Q: The target is the crossover junction endodeoxyribonuclease RusA from Planctomycetota.

Its sequence is: MVMMLAYPPSVNHYWRHYRGRTVISREGRAFRKNVCALLGGGGPRKPPSGGRIALAMDAFPPDRRRRDLDNIQKPVLDALEHAGVYQDDSQIDLLVTRRREVVPGGRLEVDVTPLPLHRCPICGAGLN

The starting minibinder is: WERIPEGYDYGVWVIIWEDENGKRYEIVIYATRSGQDWVQLFVNSLRERGYRILSIRARFFRRPQ

Predicted starting complex, target first:
Amino acid sequence: MVMMLAYPPSVNHYWRHYRGRTVISREGRAFRKNVCALLGGGGPRKPPSGGRIALAMDAFPPDRRRRDLDNIQKPVLDALEHAGVYQDDSQIDLLVTRRREVVPGGRLEVDVTPLPLHRCPICGAGLN
Amino acid sequence: WERIPEGYDYGVWVIIWEDENGKRYEIVIYATRSGQDWVQLFVNSLRERGYRILSIRARFFRRPQ
Repeated sequence: MVMMLAYPPSVNHYWRHYRGRTVISREGRAFRKNVCALLGGGGPRKPPSGGRIALAMDAFPPDRRRRDLDNIQKPVLDALEHAGVYQDDSQIDLLVTRRREVVPGGRLEVDVTPLPLHRCPICGAGLN
Repeated sequence: WERIPEGYDYGVWVIIWEDENGKRYEIVIYATRSGQDWVQLFVNSLRERGYRILSIRARFFRRPQ
């Protein structure tokens, strides 16, 4: 399953701490809505399963500012779960995020695949 | 590279390498214990191609109950 998403917010801006609880921020809610809207307009997809999955992501940053790549993983996982791509992010045994070139506005390409894999999602090397 | 230690549930590895032309690449791999063998396979593939691994940094985490 392949998706084109907006560039996600950093985890530092995705959640807020309020009265001893972690709640989703306004920026985080906007990202969730955007992901749902993009997926709601997509073609047919299978209902979510409880099986184990792998995710491969290509991150195309909006500019050349420093952006730690691991800061976008959790927001994406949360938004995809919220949109119903999978039942629970604990289903994910492997997530690979690759830094790509800068593009205007930024984007994220996501590929969701049931485990087991037969090829390395990064280099394409086969597994026996 | 470092496997997930006892007492932790998943890891995040940041791998930076150069291809034969000196171009730099960066990936971040999140993996559970079930998925961490993929980190080994990826590192092996870089070494087999002769790419220079510049760094592998790891952080480990427990899942909240």

All structures and changes in binding here are computed predictions, not measurements.

What does V28I, in the binder's second strand, do in the first round?

A: Predicted affinity holds steady. Isoleucine keeps valine's backbone hydrogen bond to target T97 and its contacts with L69 and D70, though not Q73. The starting design remains the template, the best so far, on which each round builds.

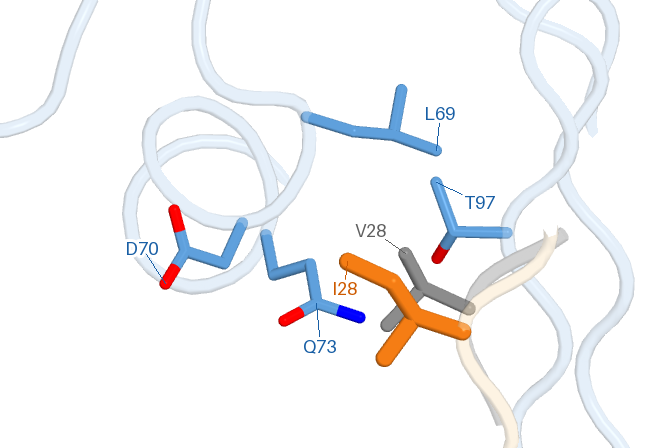
V28I beside target L69, D70, Q73 and T97, with the old side chain gray, the new one orange and target residues blue. Here and below, any dashes link polar atoms that lie close in one sampled model; the discussion ignores those that don't recur across predictions.

Q: What about Y10D in the first strand, with I27E in the second?

A: There is little change in predicted affinity, so neither is kept. Binder Y10 only grazes target K74, leaving little to lose, and glutamate at 27 still rests against target R98 and I122.

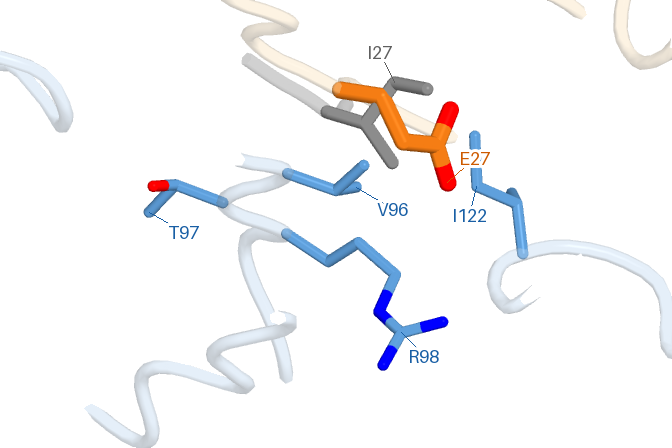
I27E with target V96, T97, R98 and I122.

Q: And I27T with V28F?

A: The model finds binding about as likely, and the template stands. Threonine loses target R98, and phenylalanine loses Q73. Binder W17 gains target I122 while binder W38 shifts its contacts, which may compensate.

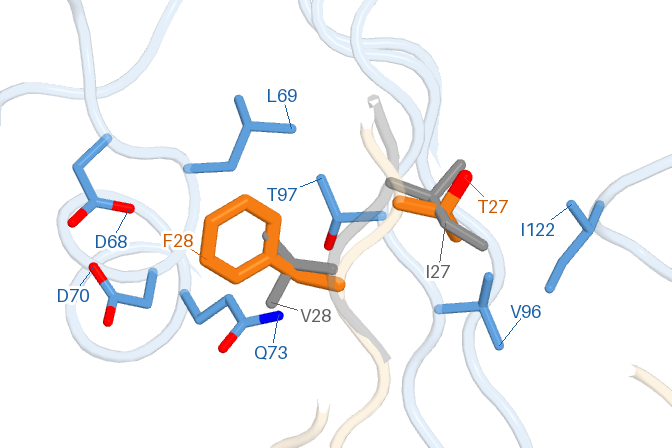
V28F and I27T near target L69, D70, Q73 and I122.

Q: How do V28M and Y30K, along that same strand, fare?

A: Predicted affinity falls. The backbone hydrogen bonds survive, but methionine gives up target L69 and Q73, and lysine lacks tyrosine's contact with target I92. This round cannot separate their effects.

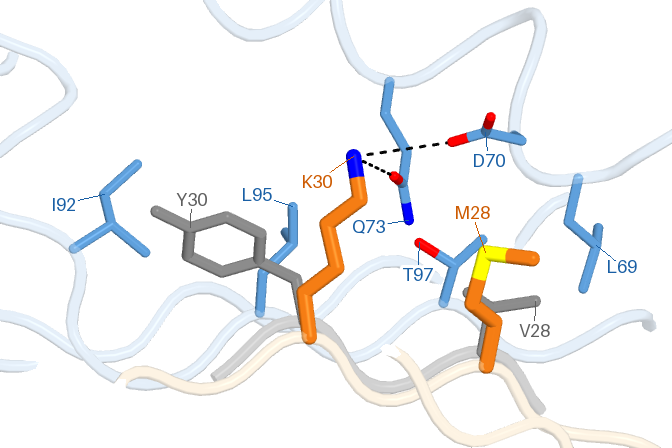
V28M and Y30K among target L69, Q73, I92 and L95.

Q: Suppose V28L and Y30R come with the loop substitution R63L?

A: That variant is less likely to bind, by the model. Leucine at 28 retains valine's contacts, arginine at 30 loses target I92, and position 63 gives up a faint touch on target S90 and I92. Which change matters is unclear.

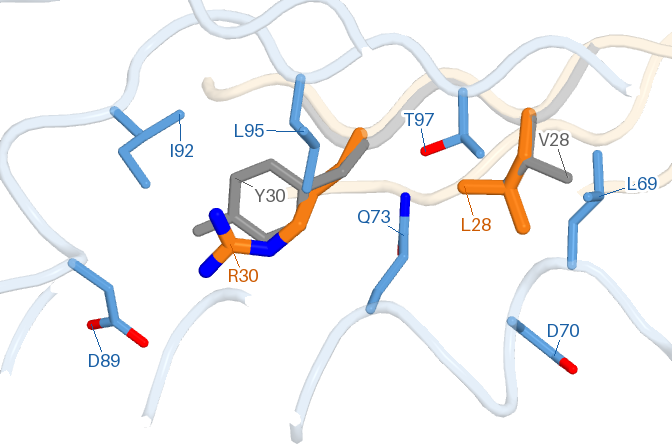
V28L and Y30R with target L69, D70, I92 and L95.

Q: What does Y30R do alone?

A: Predicted affinity rises, and this becomes the template. Arginine keeps the backbone hydrogen bond to target L95 and lies against L77 in place of I92. Its positive charge may suit the nearby target D89. The previous round's loss therefore seems to involve V28L, R63L or both.

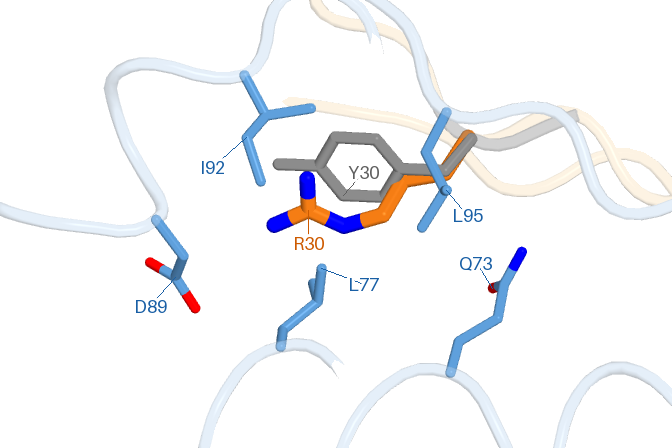
Y30R amid target L77, D89, I92 and L95.

Q: What follows from E26D in the second strand, F42A in the helix and R59L in the third strand?

A: Predicted affinity falls steeply. The shorter aspartate retains the salt bridge to target R99 but loses the backbone hydrogen bond there, along with contact with L69. Alanine still meets target I122, with much less nonpolar surface to offer, and position 59 stops brushing target D70. Any of these could contribute.

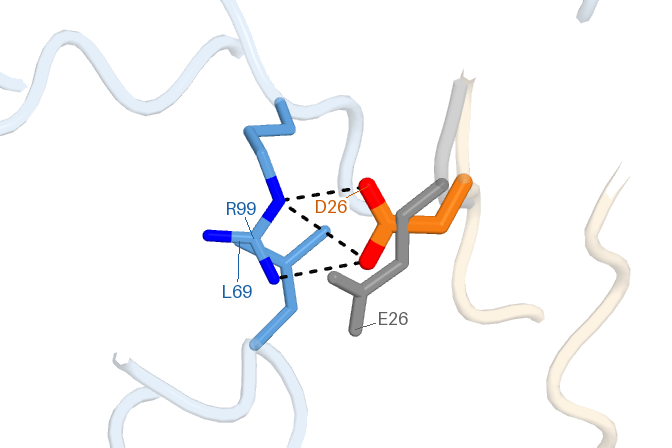
E26D next to target L69 and R99.

Q: How about I27T, V28M and R30E together?

A: By the model, binding is far less likely, and the binder cannot be placed reliably enough to read new contacts. The original residues cover target V96, R98, I122, L69, D70, L77 and L95. Reversing the charge near target D89 is one plausible cost.

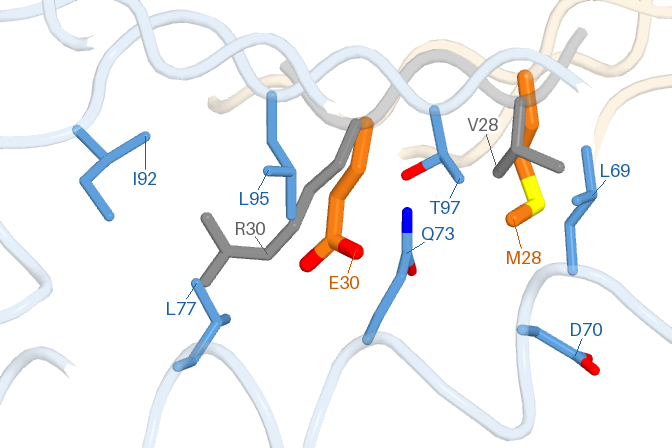
V28M and R30E with target L69, D70, L77 and L95.

Q: What if V28I is paired with L41V in the helix?

A: The pair raises predicted affinity, and both enter the template. Isoleucine adds target Q73, while valine nestles against target A125 and L127, where leucine only skims L127. Binder S45 also gains target C123. Since V28I alone is neutral in the starting design, L41V may matter more, but it is never tested separately.

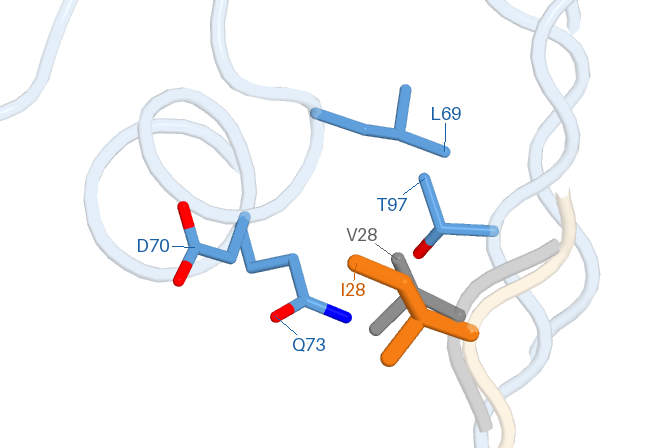
V28I facing target L69, D70, Q73 and T97.

Q: And I27T with R30Y?

A: A large fall in predicted affinity follows. Threonine, smaller and more polar than isoleucine, loses the hydrophobic target residues V96 and I122. Tyrosine regains target I92 but forfeits the salt bridge that arginine makes to target D89 in this template.

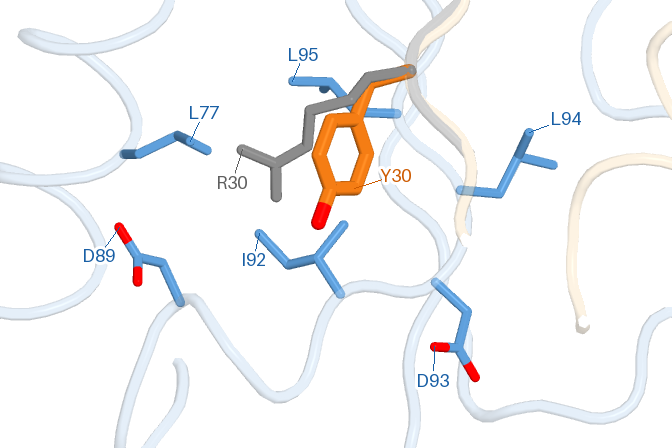
R30Y near target L77, D89, I92 and L95.

Q: What happens when I27T accompanies S34D, in the helix?

A: Predicted affinity again falls sharply. Threonine loses the same contacts, and aspartate replaces serine's hydrogen bond to target D93 with a negative charge beside that acidic residue. Repulsion probably adds to the poorer packing.

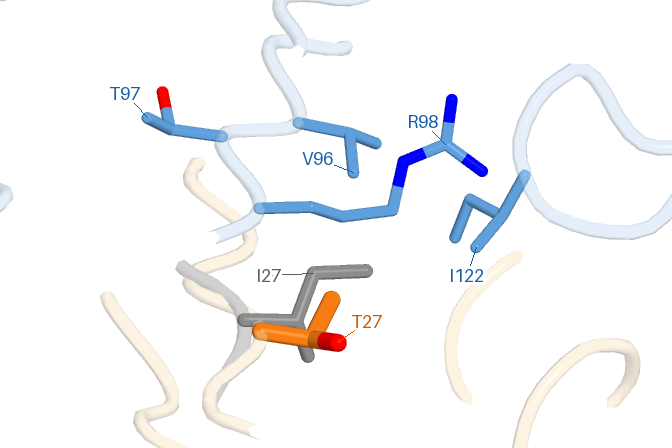
I27T beside target V96, R98 and I122.

Q: How does V41Y do with the loop substitutions E20S and R63L?

A: This design is much less likely to bind, by the model, and has no dependable bound arrangement to explain why. In the template, binder V41 meets target A125 and L127, binder R63 meets target S90, and binder E20 has no lasting partner.

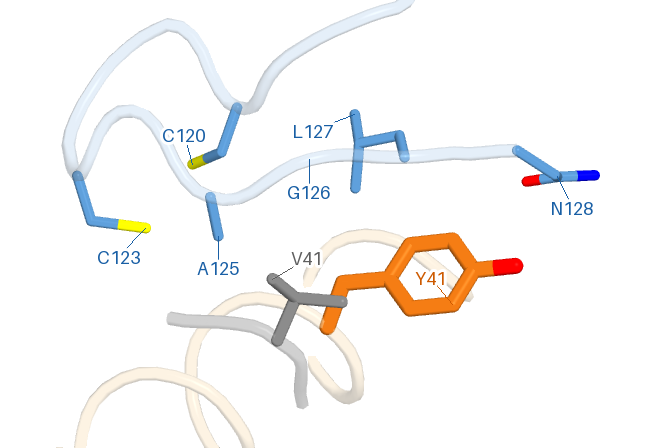
V41Y with target C120, A125 and L127.

Q: What about W1L at the N-terminus, A31F in the second strand and T32K just beyond it?

A: Predicted affinity rises, and all three join the template. Lysine trades threonine's side-chain hydrogen bond with target D93 for one to the backbone of target S90, keeping the backbone pairing with D93. That may help despite the like charge of target R52 nearby. Position 31 still only brushes target D93 and L94, and position 1 has no stable contact, but no substitution can be credited alone.

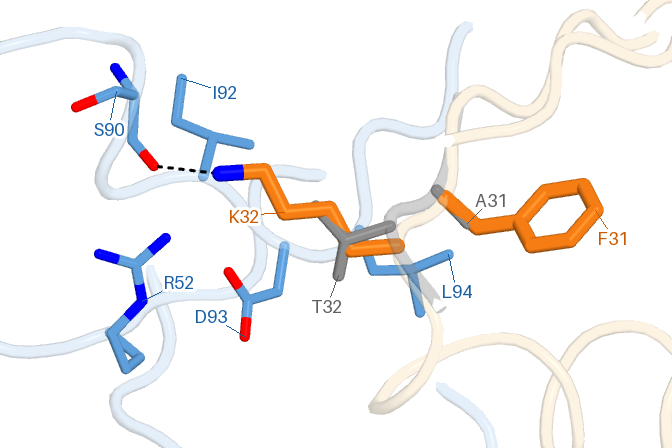
T32K and A31F among target R52, S90, D93 and L94.

Q: What comes of I27T, I28Q and K32T?

A: The model makes binding far less likely. Binder T27 has only a tenuous hold on target V96, R98 and I122, and binder T32 loses the bond to target S90. Glutamine gains a hydrogen bond to target Q73, apparently too little to compensate.

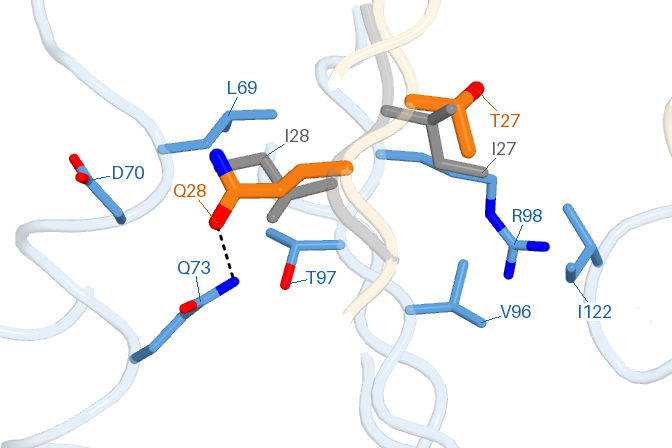
I28Q and I27T near target L69, Q73, V96, R98 and I122.

Q: And I28P and I29V in the strand, with S45A in the helix?

A: Predicted affinity falls a long way, with no trustworthy placement of the binder. Proline lacks an amide hydrogen and fits strands poorly, so it may break the pairing with target T97. The other substitutions shorten side chains that touch target I122 and C123.

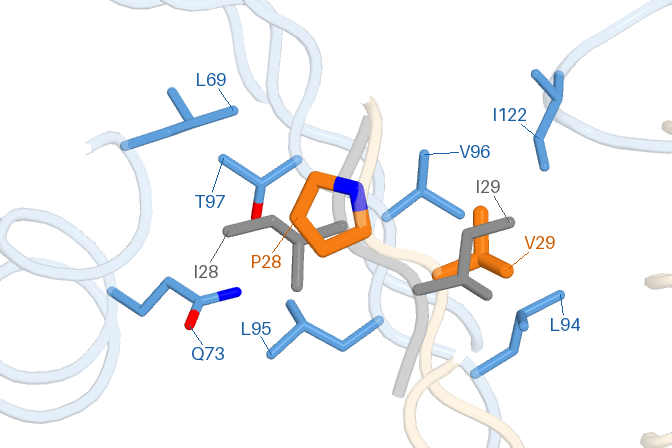
I28P and I29V laid onto the earlier design's pose, with target L69, V96, T97 and I122.

Q: What does R30K do by itself?

A: Predicted affinity is essentially unchanged, so arginine stays. Both residues touch target L95 and bond to its backbone, suggesting that either long, positive side chain serves. That hints at methionine as the liability in the earlier V28M and Y30K pair, although the template differs.

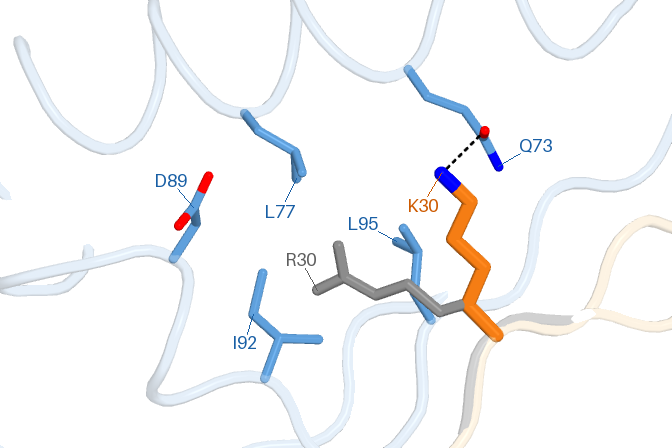
R30K amid target L77, D89 and L95.

Q: How about D37E, in the helix?

A: It is about as likely to bind, by the model, and is not carried forward. The longer glutamate makes fuller contact with target L127, without evident benefit.

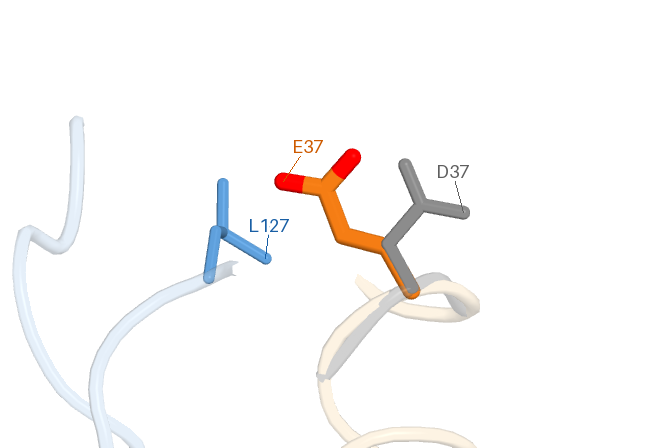
D37E beside target L127.

Q: And V41Y alone?

A: Here predicted affinity falls. Tyrosine keeps target L127 and reaches C120 but loses A125. Binder W38 also loses target H118 and G126, and binder S45 loses target C123, suggesting that the bulky ring unsettles the helix against this target loop.

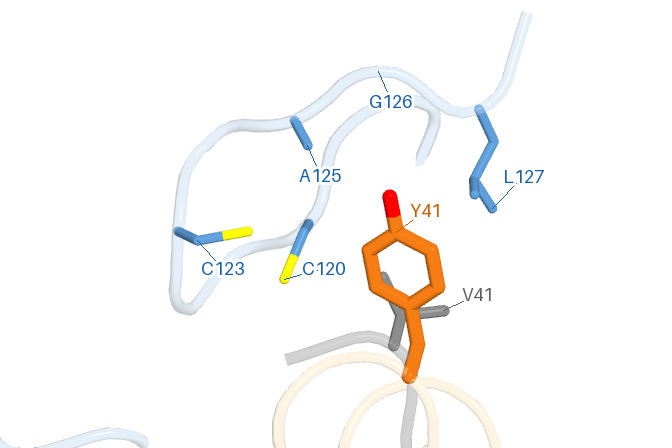
V41Y against target C120, C123, A125, G126 and L127.

Q: Which design comes out best overall?

A: It is the template carrying W1L, V28I, Y30R, A31F, T32K and L41V. Its predicted affinity is far above that of the start, and its interface is modelled with confidence.

Its sequence is: LERIPEGYDYGVWVIIWEDENGKRYEIIIRFKRSGQDWVQVFVNSLRERGYRILSIRARFFRRPQ

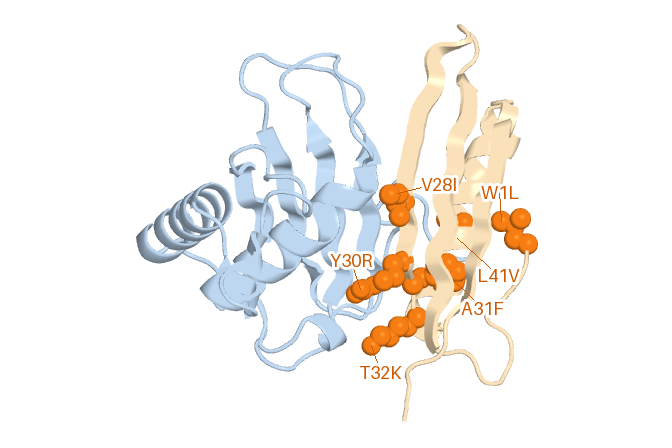
The whole final complex, with the target pale blue, the binder pale orange and side chains that differ from the start as orange spheres.

Q: So what does this target want from a binder?

A: The predictions favor a strand whose backbone pairs with target R99, T97, L95 and D93 through binder positions 26, 28, 30 and 32. Along it, they favor glutamate at 26 for a salt bridge to target R99, isoleucines at 27 and 29 against target I122, and a nonpolar residue such as isoleucine at 28 beside target L69. Arginine or lysine suits position 30, where Y30R is the only predicted gain from a lone substitution. Lysine at 32 is supported only as part of a group.

On the binder's helix, they favor a hydrogen-bonding serine at 34 near target D93. Aromatic W38 and F42, with small V41 and S45, fit the target loop from L117 to L127.

The predictions argue against a bulky ring at binder position 41. Less certainly, because these come in combinations, they disfavor acidic residues at 30 or 34, proline or methionine at 28, and shorter side chains at 26 or 42. Polar residues at 27 are tolerated in the starting design, but every later variant with I27T has much lower predicted affinity, so isoleucine is the safer choice.